Designing a minibinder against a RelE/ParE family toxin

A tyrosine juts from a helix of this target, offering a binder both an aromatic ring and a hydroxyl group. Around it lie nonpolar and charged helical residues and a short stretch of strand. The protein is a type II toxin-antitoxin system RelE/ParE family toxin from Sphingomonadales, and the sequence shown may be one domain of it.

Target sequence: MFDARRIDGGNQGNAAARRRLRQVIWSFPARRDLYRIAAEYRELDPTLPLEVLMRIEQAPSALLDYPDIGSPTPRKGIRKWHVRKTPFLLFYASTSVRLEIRRVVHERSDWIGLEP

The starting design is a 73-residue minibinder: NDLGRSEAELERNIKAVDAGLPFPKDFVDFFRILVERYRAAKAAGTPEGEEAARELIDLALGLFEIMLIFLQN

Modelled complex:
């Protein structure tokens, strides 16, 4: 992405600043997915969903730096990423200025038929 | 120190919730329970209470970050 040979002057690169300018946006369907996940787990223990939800919320940070690290899906421009230590996948699209989380789904669901 | 910064952030988060920003109610209820448990753990004055307080404040800060997702747009 960036040519390291161009930023050797002073070692004050703006990679961190450029990463901070790129936003993580959660689509309305993804927000509904999060609410549903929280509601499903709450019946067992009020704290149980929090660990999962925190991992899901934190997962986009790595995708901001490396948006192509996720696996392709049948939908053009949509990639998937497994949220570590959870059974959930993030479906996302990326541009130069934002990372959009489109859905959050259980890895064992019928997600191939899922609408964006 | 880390705890002092976390407590200042928690205070700002409490003020946002008290200001009536449109967070989902179920998350607000949970957030307030975590804050209450945090305060009780701190009030115990024991090493066990201090350890629990650290875990509780981390959970409350994390929950608030999730709550912010619902204010986007």

Every structure and binding outcome here is a computational prediction, and none comes from an experiment. The binder meets the toxin through its second and third helices and nearby loops. Each trial is made from the best design so far and compared with it.

What does p.Leu34Phe do in the binder's second helix? The original leucine only grazes target Leu50.

Result: The substitution is predicted to be tolerated. Phenylalanine rests against target Thr47 and Leu50, and binder Phe30 now reaches target Arg42. The added contact brings no clear benefit, so leucine stays.

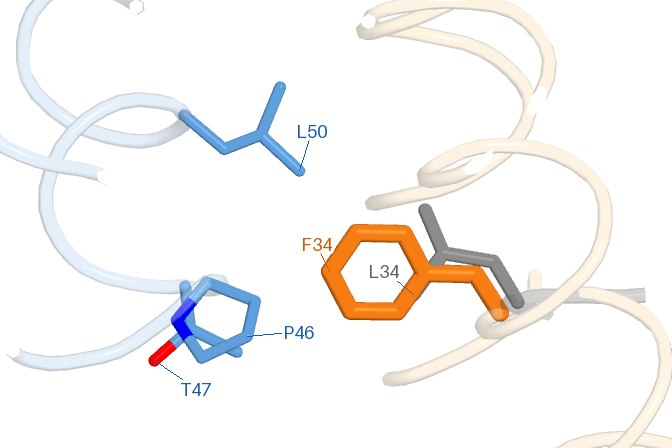
Binder p.Leu34Phe beside target Pro46, Thr47 and Leu50, with the old side chain gray, the new one orange and target residues blue. Each close-up shows one of several predicted models, with close polar atoms joined by dashes; a bond that most other predictions lack is treated as absent in the text.

How does p.Gln72Tyr fare in the binder's tail? Gln72 hydrogen-bonds to the backbone of target Val24 and Trp26, while its own backbone bonds to target Arg31.

Result: By the model, this variant is less likely to bind, and it is dropped. It has no reliable placement on the toxin. Tyrosine probably cannot reproduce the way a glutamine amide both donates and accepts hydrogen bonds along a strand.

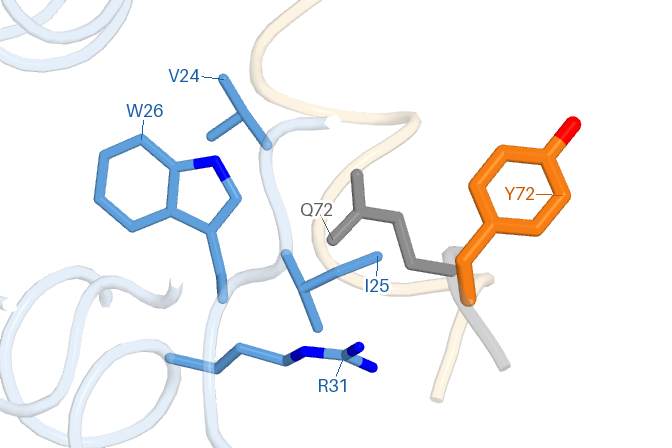
Binder p.Gln72Tyr with target Val24, Ile25, Trp26 and Arg31.

What follows from p.Pro24Ile? This binder loop proline lies against target Tyr35, the helix tyrosine.

Result: The change is predicted to be severely damaging, and the bound arrangement becomes uncertain. Proline, which is retained, may both fit the aromatic ring and hold the loop in shape.

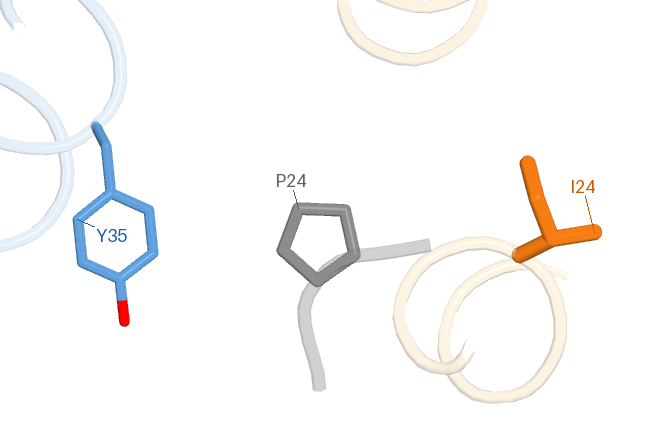
Binder p.Pro24Ile near target Tyr35, with the variant laid onto the earlier design's pose.

What happens with p.Ile69Leu in the binder's third helix? Ile69 sits among target Trp26, Arg31, Leu34 and Glu57.

Result: The model finds binding far less likely and offers no trustworthy complex. Leucine has the same size as isoleucine but branches at a different carbon, which suggests that this spot selects for shape. Isoleucine stays.

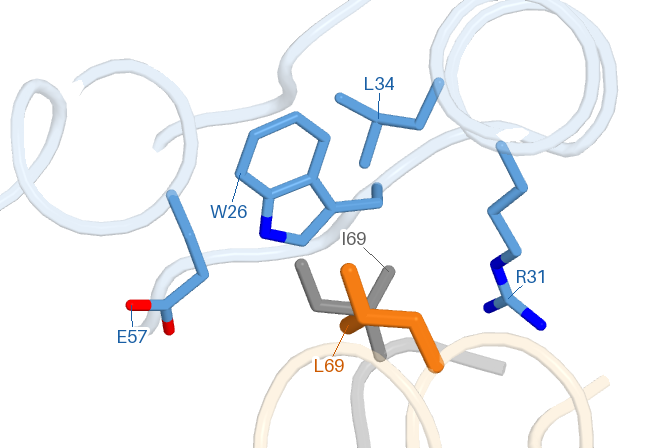
Binder p.Ile69Leu among target Trp26, Arg31, Leu34 and Glu57.

What is the effect of p.Glu65Arg, one turn earlier? Binder Glu65 lies close to target Glu57, which is also negative.

Result: This substitution is predicted to be advantageous and joins the best design so far. Arg65 lies along target Glu57 and forms a salt bridge with it, so the gain likely comes from turning repulsion into attraction.

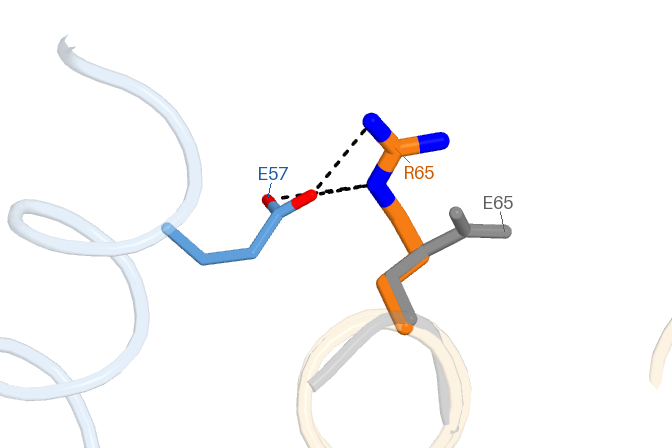
Binder p.Glu65Arg beside target Glu57.

How does the design respond to p.Ile69Pro? The binder isoleucine being replaced again touches target Trp26, Arg31, Leu34 and Glu57.

Result: Proline is predicted to be highly damaging and is rejected. The binder cannot be placed with confidence. Proline lacks the backbone hydrogen that a helix uses for bonding, so it may distort the helix as well as remove isoleucine's packing.

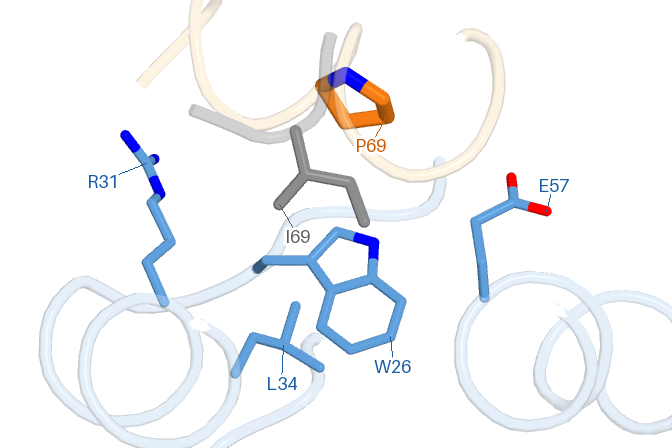
Binder p.Ile69Pro laid onto the earlier design's pose, with target Trp26, Arg31, Leu34 and Glu57.

What do p.Phe30Ala and p.Asp58Arg do together? Phe30, in the binder's second helix, contacts target Leu50, while Asp58, in the third, just brushes target Met54.

Result: The pair makes binding far more likely, by the model, and both substitutions are carried forward. Arg58 forms a salt bridge with target Glu51, Ala30 makes no lasting contact, and binder Asp26 loses its salt bridge to target Arg42. A better charge match is a plausible cause, but removing the bulky ring may also help, and neither change is tested alone.

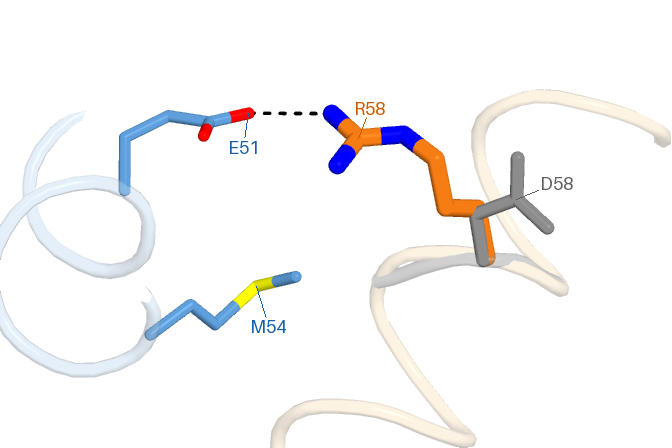
Binder p.Asp58Arg with target Glu51 and Met54.

Where does p.Asp26Glu lead? Asp26, in the binder's second helix, hydrogen-bonds to target Tyr35.

Result: The longer acid is predicted to be tolerated, and it is not adopted. Glu26 keeps the hydrogen bond and leans on target Tyr35 and Arg42. Extra reach apparently adds little while the side chain remains charged.

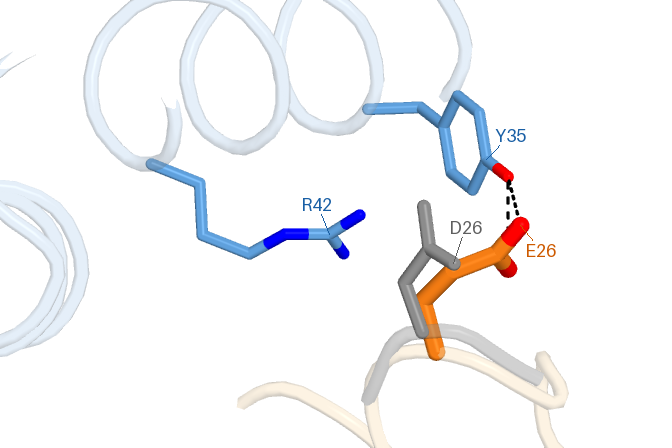
Binder p.Asp26Glu beside target Tyr35 and Arg42.

What about p.Leu59Phe in the binder's third helix? Leu59 currently touches target Thr47 and Leu50.

Result: By the model, binding is about as likely as before, and leucine remains. The ring keeps contact with target Leu50 and exchanges Thr47 for Met54, which looks like an even trade.

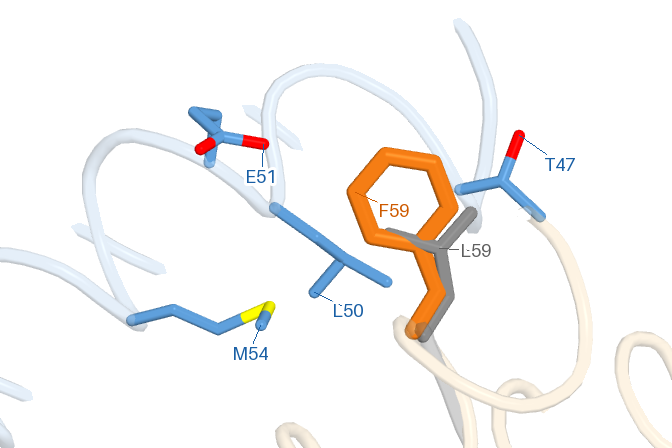
Binder p.Leu59Phe with target Thr47, Leu50, Glu51 and Met54.

How does p.Arg37Lys play out? Arg37, in the binder's second helix, has only glancing contact with target Asp45 and Pro46.

Result: Lysine is predicted to be tolerated, leaving the best design so far unchanged. It makes no consistent contact with the toxin, so this peripheral position probably contributes little directly.

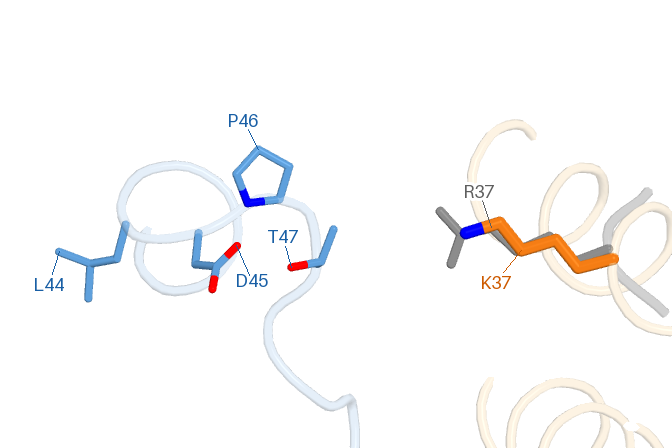
Binder p.Arg37Lys near target Leu44, Asp45, Pro46 and Thr47.

What comes of combining p.Phe27Val with p.Arg65Phe? Phe27, in the binder's second helix, rests on target Tyr35 and Ala38, and binder Arg65 pairs with target Glu57.

Result: The combination is predicted to be strongly damaging and is discarded. The binder sits differently, with Val27 against target Leu50 and Phe65 against target Trp26, Arg31, Leu34 and Glu57. Losing the ring at 27, the salt bridge at 65, or both could be responsible.

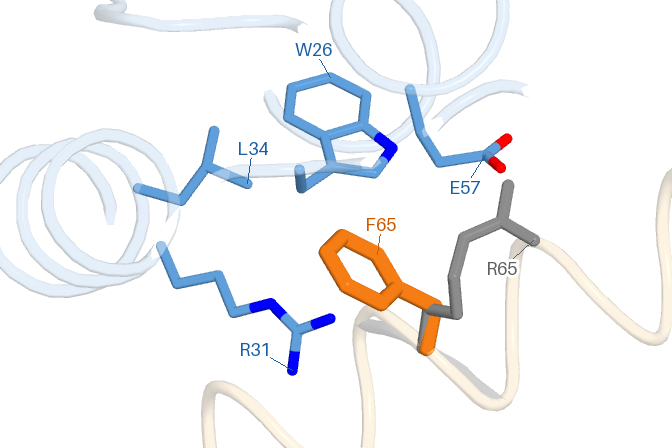
Binder p.Arg65Phe with target Trp26, Arg31, Leu34 and Glu57, the old binder laid onto the new pose.

What does p.Asp26Leu bring? Binder Asp26 still has its hydrogen bond to target Tyr35.

Result: The model rates this variant more likely to bind, and it becomes the best design so far. Leu26 gives up the hydrogen bond and settles against target Tyr35, Ala38, Ala39 and Arg42. The ring, the alanine methyl groups and the arginine's carbon chain make a largely nonpolar surface, which probably suits leucine better than either acid.

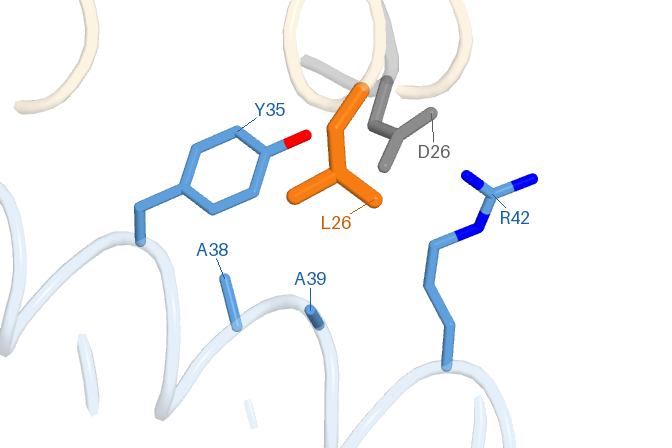
Binder p.Asp26Leu with target Tyr35, Ala38, Ala39 and Arg42.

How do p.Leu26Ile and p.Leu59Lys fare as a pair? Binder Leu26 covers the patch just described, and binder Leu59 touches target Leu50.

Result: Together they are predicted to be tolerated, and neither is kept. Ile26 covers the same patch and Lys59 still meets target Leu50, presumably through its carbon chain, though binder Ile69 loses touch with target Glu57. Both positions seem accommodating, unless opposing effects cancel.

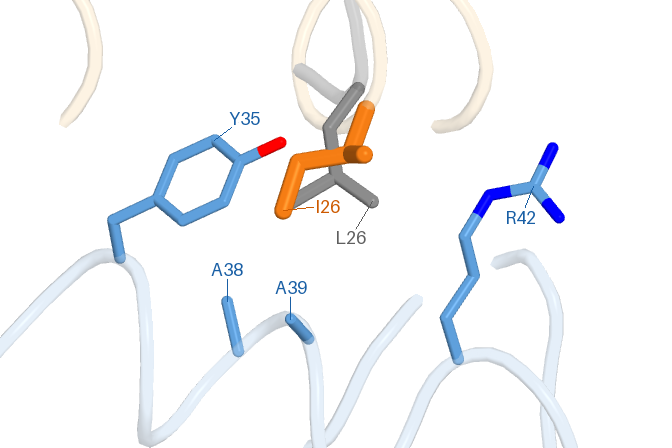
Binder p.Leu26Ile beside target Tyr35, Ala38, Ala39 and Arg42.

What happens with p.Ile66Ser? Ile66, in the binder's third helix, nestles against target Leu53, Met54 and Glu57.

Result: Binding becomes much less likely in the model, so isoleucine stays. Serine only skims those residues and target Leu34. It is probably too small and polar to fill this mostly hydrophobic space.

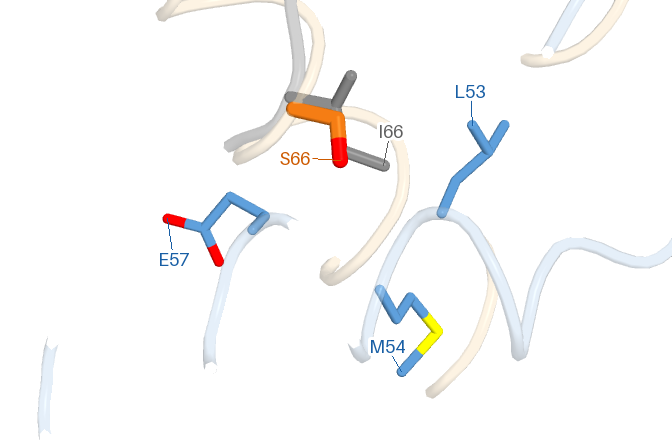
Binder p.Ile66Ser with target Leu34, Leu53, Met54 and Glu57.

What is the effect of p.Phe27Ile? In the best design so far, binder Phe27 lies against target Ala38.

Result: The substitution is predicted to be very damaging and is set aside. Ile27 makes only faint contact with target Tyr35. As the earlier valine variant also hints, a shorter branched side chain seems unable to stand in for the ring.

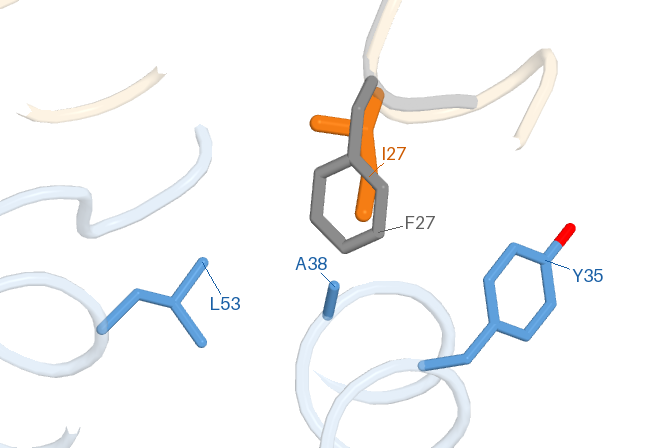
Binder p.Phe27Ile near target Tyr35, Ala38 and Leu53.

How does p.Leu26Met compare? Binder Leu26 contacts target Tyr35, Ala38, Ala39 and Arg42.

Result: Methionine is predicted to be tolerated, with no clear gain, so leucine is retained. It meets the same residues, suggesting that nonpolar character matters more here than exact shape.

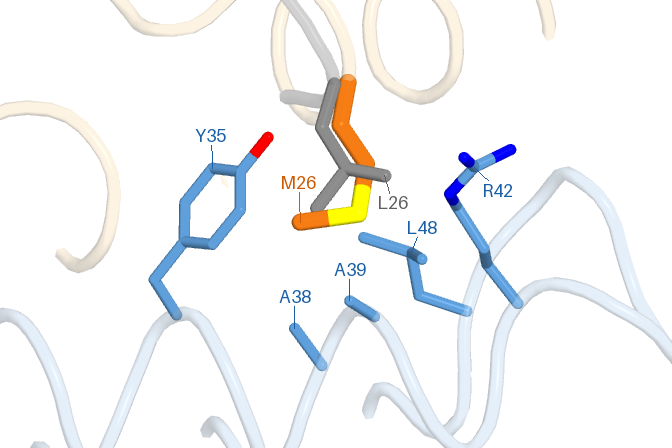
Binder p.Leu26Met with target Tyr35, Ala38, Ala39, Arg42 and Leu48.

The best design overall carries p.Asp26Leu, p.Phe30Ala, p.Asp58Arg and p.Glu65Arg. By the model, it is far more likely to bind than the start, and its interface is predicted with confidence.

Final sequence: NDLGRSEAELERNIKAVDAGLPFPKLFVDAFRILVERYRAAKAAGTPEGEEAARELIRLALGLFRIMLIFLQN

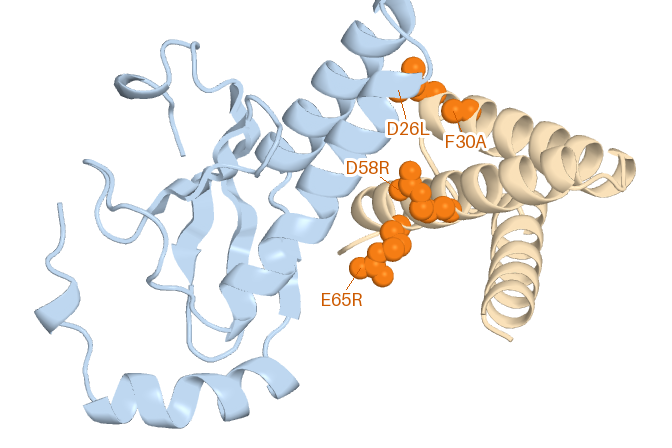
The whole final complex, with the target pale blue, the binder pale orange and side chains that differ from the start as orange spheres.

For this toxin, the predictions favor a closely fitted hydrophobic core. That means binder Pro24 on target Tyr35, Phe27 on target Ala38, Ile66 against target Leu53 and Met54, and Ile69 against target Trp26 and Leu34. Binder Gln72 adds hydrogen bonds to the target's strand. Binder Leu63 and Phe70 also sit in the interface, but no trial tests them.

Around that core, the predictions favor a nonpolar side chain such as leucine or methionine at binder position 26 and arginine at 65, facing target Glu57. Arginine at 58, facing target Glu51, is favored in combination with alanine at 30. Binder positions 34, 37 and 59 accept the substitutions tried. The model argues against acids at binder positions 26 and 65, a small polar residue at 66, tyrosine at 72, and the assumption that one hydrophobic residue can replace another at 24, 27 or 69.